Client: The target is a DUF3347 domain-containing protein from an unclassified Bacteriovorax: MKKILVLIILGFSIFAKEAVDPKTKKLLIKSLETNEKLHESYFSYDVKKVVDVKKDLVKSLTKVEHKKIKPIIKNAIKYLKKIANSNSRDDNNKYYHFANVYLIRVINKFDLGEKYQAYYCPMVRKKWIQDISKKEKVHNPYDPTMPHCGGRL

The starting nanobody, numbered sequentially, is: QVQLVESGGGLVQAGDSLRLSCAASGRTISDYNTAWFRQAPGKEREFVAAISSIFGFTYYADSVRGRFTISKDNAKNTVNLRMNSLKSEDTAIYYCAAVPADPDSGKPISRKDFYWGQGTQVTVSS

The predicted pose of the binder on its target:
């Protein structure tokens, strides 16, 4: 009796992410590419650049019309729109974290490939998404004194 | 409020091992996410390793991954750092830090909100 033989029938259904039509998948991958740029904008933290890239991400996310994904994306957009030049870094970090919480729900529920994954640092108690295909390790966007604090969820 | 006291520092040779301990008092360490930081002379304080409170997930700076191990001992109310294959660049004051695992207020958390120990010196000679 091989324990592996039954996994496809029972285990796959439990762990399988929902497939997405090619148009929606392409839009979401483009949005995740833009979010990678937003993540990178935090490393040296120029708030004007953070706000500019966030606007590009909002524009990209707004194109997503999928029935199940759009409600989740609307919450991410809500928090991204709160990121502003006049805010403290701590407030912009909080809003970026909440936006990432909703984007992470999308990448956990729907099949968007393996390139973008959720990360967490327990010292800042905040989540983000980054590209795992790069040789660069974890880069925490929230605190420049601990750029390597974090790991995959 | 939690009080943190580091111990186990000292002078060692390159290639040696050393074990640091961070004793918590006033509060149970299991209610905190905890980390080790270090500061070499003339440098900014940098992250070394962290451990989450409930599930004990561990996180490491790239410079120490594979050499250092962070762990909890809930019975002794400590967080420990086992340092193997020590190098001269590991020479620093090592600090324990803690932050509450579940913030009640929803306030932003930044490094200035951490509880810090006083530090313990580690010196690695060639």
């Amino acid at each position: 009796m091989k324990k592996i033989l039954v996994l496809i029938i029972l285990g796959f259904s439990i762990f399988a992410k929902e497939a997405v039509d090619p148009k929606t998948k392409k839009l979401l991958i483009k949005s995740l590419e833009t979010n990678e740029k937003l993540h990178e904008s935090y490393f040296s933290y120029d708030v004007k650049k953070v706000v500019d890239v966030k606007k590009d991400l909002v524009k990209s996310l707004t194109k997503v019309e999928h029935k199940k994904i759009k409600p989740i994306i609307k919450n991410a957009i809500k928090y991204l729109k709160k990121i502003a030049n006049s805010n403290s870094r701590d407030d912009n970090n909080k809003y970026y974290h909440f936006a990432n919480v909703y984007l992470i729900r999308v990448i956990n529920k729907f099949d968007l490939g393996e390139k973008y994954q959720a990360y967490y640092c327990p010292m800042v108690r905040k989540k983000w998404i980054q590209d795992i295909s790069k040789k660069e390790k974890v880069h925490n966007p929230y605190d420049p004194t601990m750029p390597h604090c974090g790991g995959r969820l | 409020q939690v009080q943190l006291v580091e111990s186990g520092g000292g002078l060692v040779q390159a290639g040696d091992s050393l074990r640091l301990s961070c004793a918590a008092s006033g509060r149970t360490i299991s209610d905190y996410n905890t980390a080790w930081f270090r500061q070499a002379p003339g440098k900014e304080r940098e992250f070394v390793a962290a451990i989450s409170s409930i599930f004990g997930f561990t996180y490491y700076a790239d410079s120490v991954r594979g050499r250092f191990t962070i762990s909890k001992d809930n019975a002794k109310n400590t967080v420990n750092l086992r340092m193997n294959s020590l190098k001269s660049e590991d020479t620093a004051i090592y600090y324990c830090a803690a932050v509450p695992a579940d913030p009640d207020s929803g306030k932003p958390i930044s490094r200035k909100d951490f509880y810090w120990g006083q530090g313990t010196q580690v010196t690695v000679s060639s």

Consultant: All structures and outcomes here are computed predictions, not measurements.

Client: What do A101S and S110T in the binder's CDR3 do?

Consultant: The pair ranks worse than the starting design, our reference. Before and after, position 101 only grazes target R125 and position 110 target D90, so the contacts don't explain the drop.

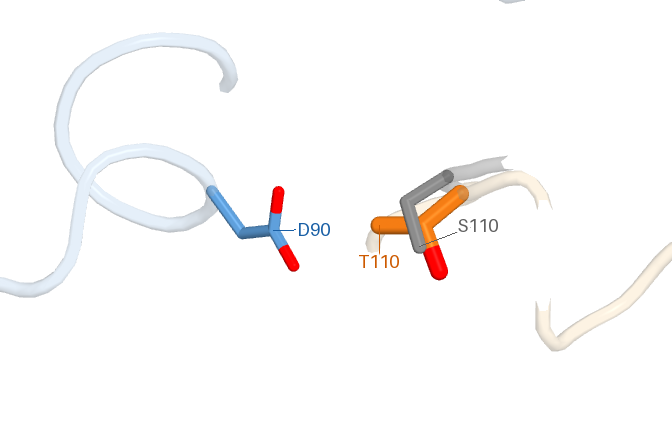
S110T near target D90, with the old side chain gray, the new one orange and the target blue. Only one of the repeated predictions is pictured each time, with dashes for its possible hydrogen bonds; only those that persist from model to model count as bonds in the text.

Client: What about A50M with P100D?

Consultant: They rank about level, so the reference stays. In CDR2, methionine lies against target P122, M123 and C149, reaching further than alanine, and binder D62 gains a hydrogen bond to target H148. Position 100 loses its backbone hydrogen bond to target R125, so gains and losses may cancel.

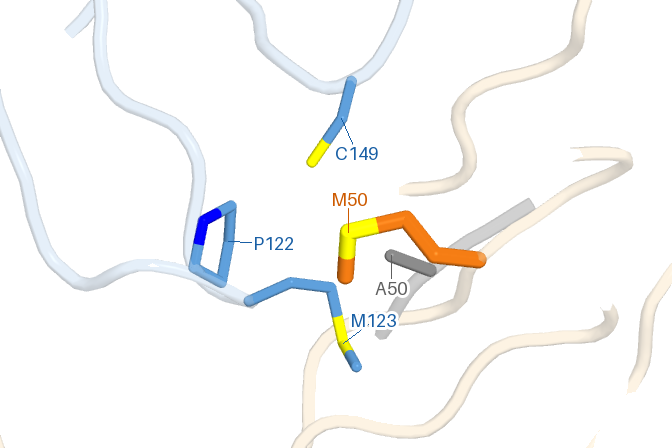
A50M beside target P122, M123 and C149.

Client: And A50F with V99Y?

Consultant: This step ranks far worse, with no reliable placement of the binder. In the reference, A50 skims target P122 and M123, while V99 rests on M123. Aromatic rings may crowd that patch, though either substitution could be responsible.

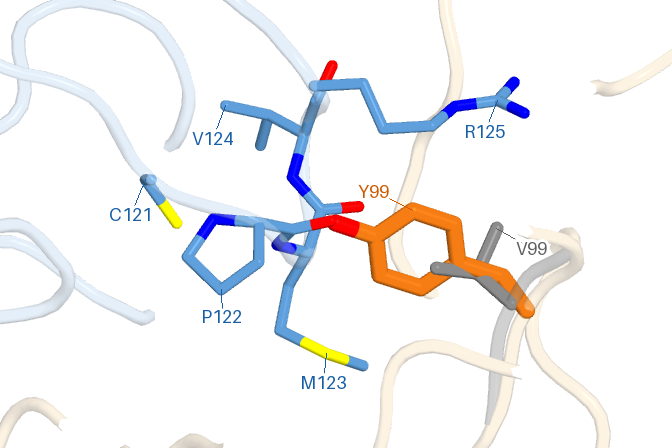
V99Y overlaid on the reference pose, with target C121 through R125.

Client: How does A35W fare in CDR1?

Consultant: It underperforms severely in silico, leaving no dependable complex. Alanine's methyl group sits directly against target M123, which probably leaves too little room for tryptophan.

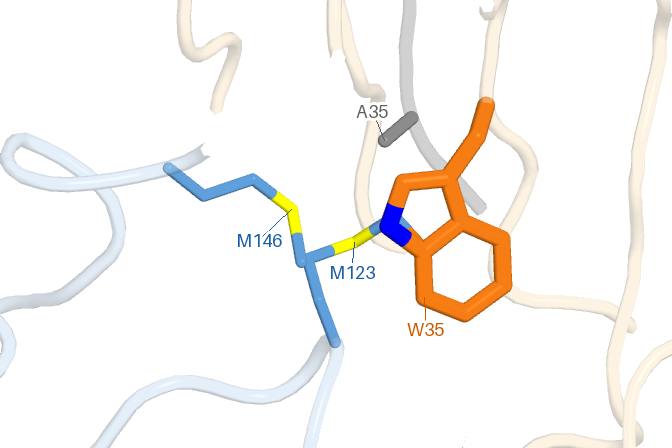
A35W with target M123 and M146.

Client: What happens with P100Y, G106Q and P108E?

Consultant: The ranking is essentially unchanged, and none is kept. Position 100 retains its backbone bond to target R125, and 106 still has no lasting contact. Glutamate 108 keeps proline's contact with target D90, adds K94 and forms a salt bridge with K126, without net benefit.

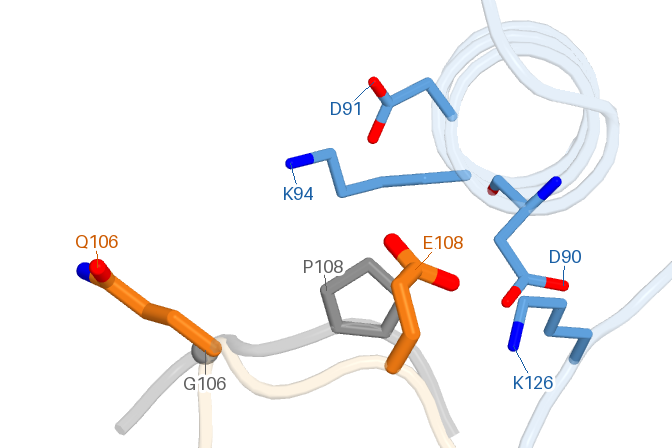
P108E and G106Q with target D90, K94 and K126.

Client: Suppose the step is A97M and R111Q?

Consultant: That ranks worse. Methionine presses on target M123, which alanine hardly reaches, while binder F114 loses its contact there, perhaps displaced. Glutamine 111 trades arginine's packing against target T145 for a hydrogen bond to D143. The two effects can't be separated.

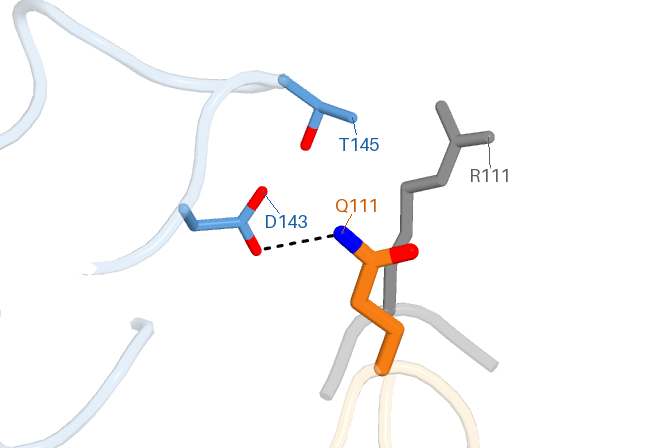
R111Q beside target D143 and T145.

Client: What about K107H alone?

Consultant: It ranks better and becomes the reference. Lysine has no persistent partner at this CDR3 position, whereas histidine makes a backbone hydrogen bond with target R125. Removing a positive charge near that arginine may help the loop settle.

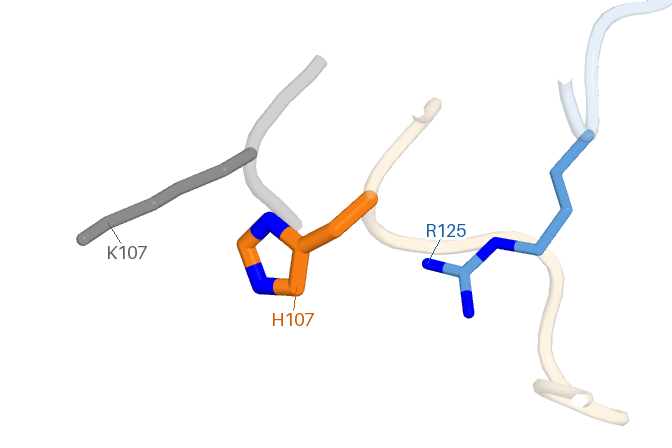
K107H with target R125, the earlier binder overlaid on the new pose.

Client: And adding T34L, S105I and P108K?

Consultant: The result ranks far worse. Position 34 still only brushes target M123, and 105 moves its faint contact from target H97 to R125. Lysine 108 meets target D90 instead of proline's partners, K94 and F98. The binder shifts, and its framework F47 loses a backbone bond to target T145 and packing against M146.

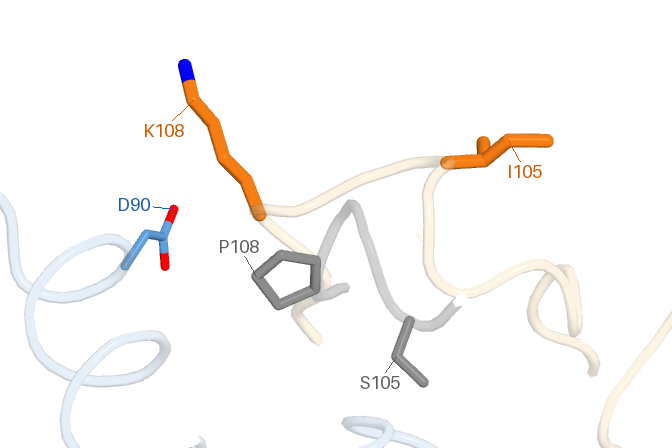
P108K and S105I with target D90, the earlier binder overlaid on the new pose.

Client: How do D102K, H107Q and R111E compare?

Consultant: They underperform the reference heavily in silico. Two salt bridges vanish, from binder D102 to target R125 and from binder R111 to target D143, as does H107's backbone bond. Both charge reversals put like charges together, a plausible cost.

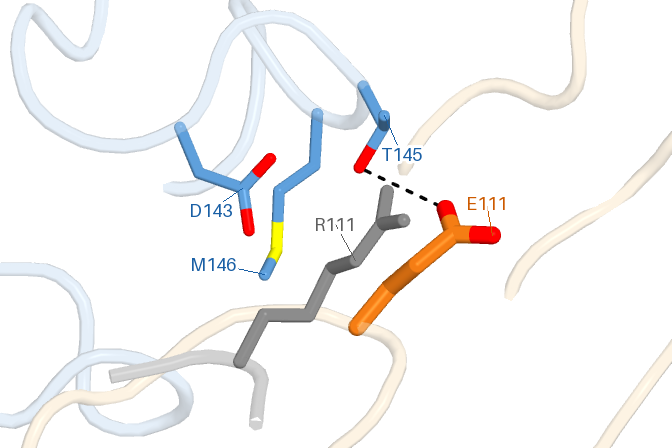
R111E with target D143, T145 and M146.

Client: What does S52L do in CDR2?

Consultant: It ranks far worse. Serine and leucine both lie against target P122, so the contacts offer no clear explanation. Leucine may simply be too bulky here.

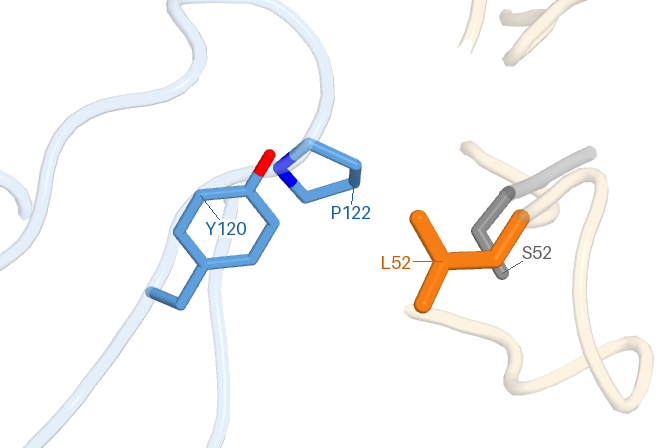
S52L beside target Y120 and P122.

Client: And Y59K, D102E and I109V together?

Consultant: They rank far worse, yielding no trustworthy pose. In the reference, Y59 covers target P122, G150 and G151, D102 pairs with target R125, and I109 touches target R125 and K126. Which substitution does the damage is unclear.

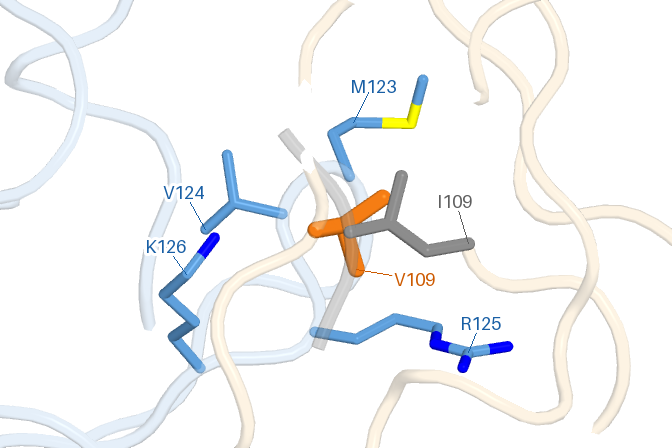
I109V overlaid on the reference pose, with target M123 through K126.

Client: What about N33I, D102S and P108L?

Consultant: This trio also ranks far worse, and its placement is uncertain. It replaces N33, which hydrogen-bonds to the backbone of target P122, the charge facing target R125, and the proline against target K94 and F98. Any of these losses could matter.

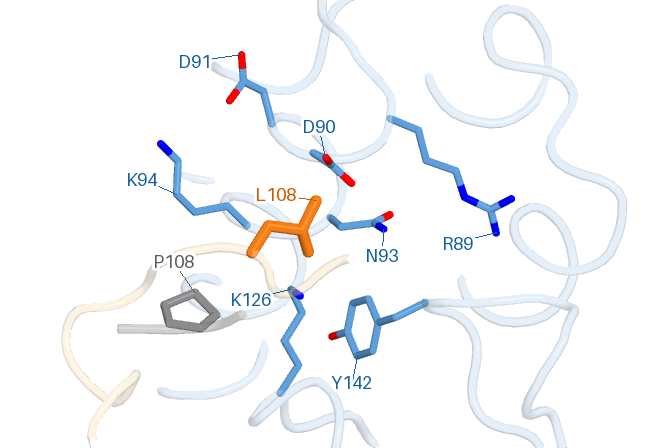
P108L overlaid on the reference pose, near target D90, K94 and K126.

Client: How about F55N with I109V?

Consultant: The pair outperforms the reference in silico, and both carry forward. Position 55 makes no stable contact either way. Valine keeps isoleucine's contacts with target R125 and K126, adding packing and a backbone-to-backbone hydrogen bond with V124. Binder D62 also gains a backbone bond to target H148. The shorter valine may let the backbones approach, though F55N could contribute.

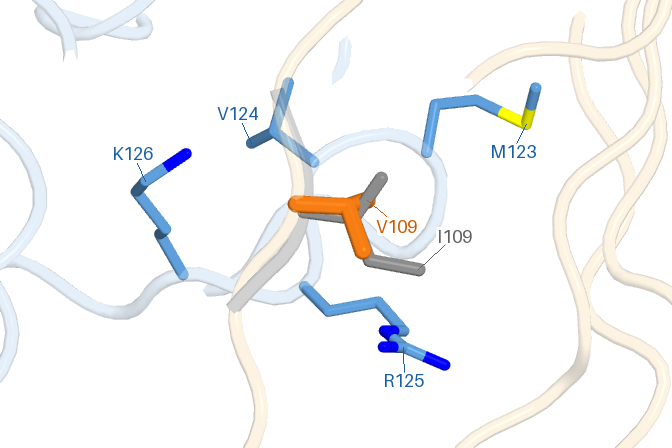
I109V with target M123, V124, R125 and K126.

Client: What comes of A98P?

Consultant: It ranks far worse, without a credible complex. Alanine scarcely touches target M123, so the likely cause is structural: proline removes a backbone hydrogen-bond donor and may distort the base of CDR3.

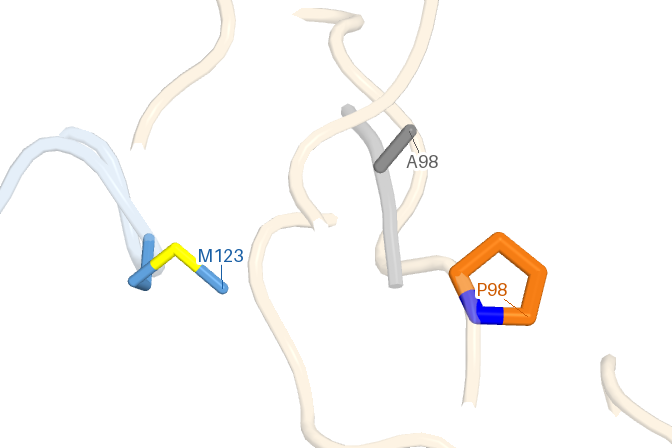
A98P near target M123.

Client: And S105I, P108Y and R111K?

Consultant: Together they rank worse. Position 105 switches its backbone bond from target H97 to R125. Tyrosine makes only glancing contacts, whereas P108 nestles against target K94, H97, F98 and K126. Lysine 111 still reaches target D143 and T145 but lacks the salt bridge, and binder F47 loses its backbone bond.

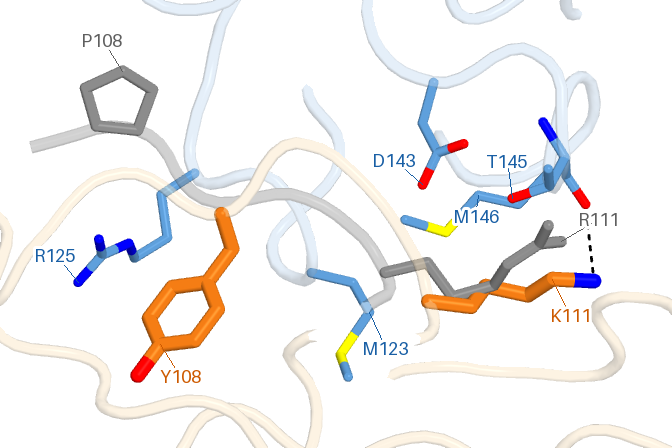
P108Y and R111K with target M123, R125, D143 and T145, the earlier binder overlaid on the new pose.

Client: What does D102N do by itself?

Consultant: It underperforms by a wide margin in silico. Aspartate lies against target R125, while asparagine hardly touches it. Since the two are similar in size, the negative charge probably matters.

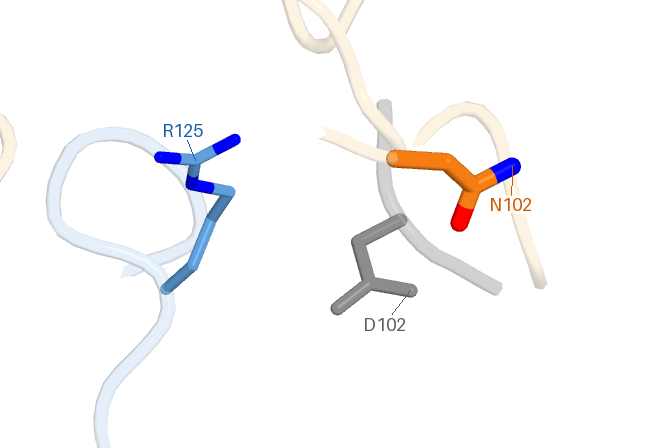
D102N beside target R125.

Client: What about S110E, R111K and F114V?

Consultant: That step ranks far worse. None of the new residues holds a target contact. S110 has little to lose, but R111's links to target D143 and T145 disappear, as does F114's packing against target M123 and M146. Valine may be too short to span those methionines.

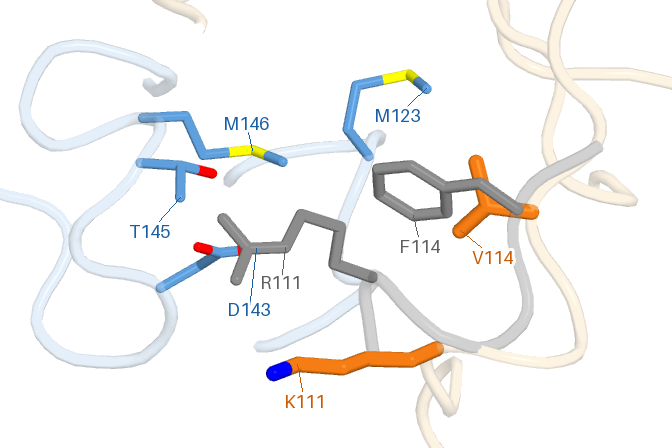
R111K and F114V with target M123, D143, T145 and M146.

Client: And Y59P, G106A and R111S?

Consultant: They rank better and enter the reference. Proline 59 rests on target C149, while binder F57 takes over tyrosine's contacts with target G150 and G151. Binder D62 gains a salt bridge to target K137, and position 106 still grazes target F98. Serine 111 gives up arginine's bonds to target D143 and T145, so those appear dispensable here. No single substitution can take the credit.

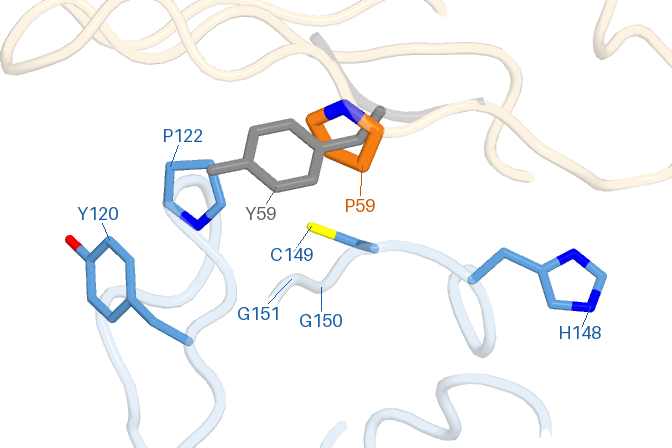
Y59P with target P122, C149, G150 and G151.

Client: Which design is best overall?

Consultant: The one carrying F55N, Y59P, G106A, K107H, I109V and R111S, which ranks far better than the start and has a confidently predicted interface: QVQLVESGGGLVQAGDSLRLSCAASGRTISDYNTAWFRQAPGKEREFVAAISSINGFTPYADSVRGRFTISKDNAKNTVNLRMNSLKSEDTAIYYCAAVPADPDSAHPVSSKDFYWGQGTQVTVSS

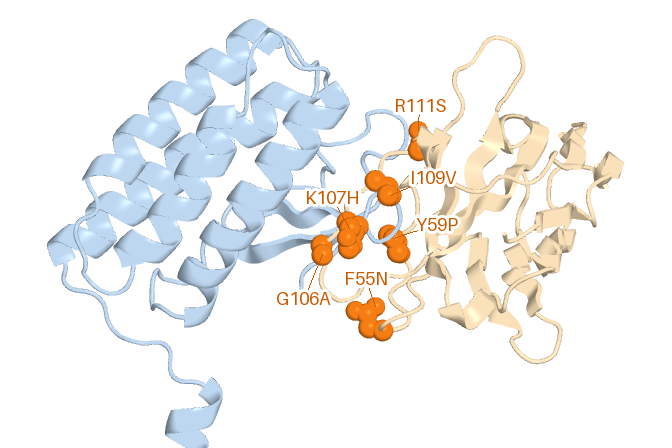
The final complex, with the target pale blue, the binder pale orange and substituted side chains as orange spheres.

Client: What does this target want from a binder?

Consultant: The predictions favor a close fit around target P122 and M123: small binder residues at 35 and 52, with N33 supplying a hydrogen bond and V99 compact packing. Aromatic F37, F47 and F114 gather around target M146. Binder F57 and P59 cover target C149 through G151, while acidic D62 meets target K137.

Along target V124 through K126, they favor aspartate at binder position 102, histidine over lysine at 107, and backbone bonding from V109, with P108 against target H97 and F98.

They disfavor bulk at binder positions 35 and 52, proline at 98 and neutralizing D102. Replacing N33, V99 or F114 also looks risky, though that evidence comes only from combined substitutions.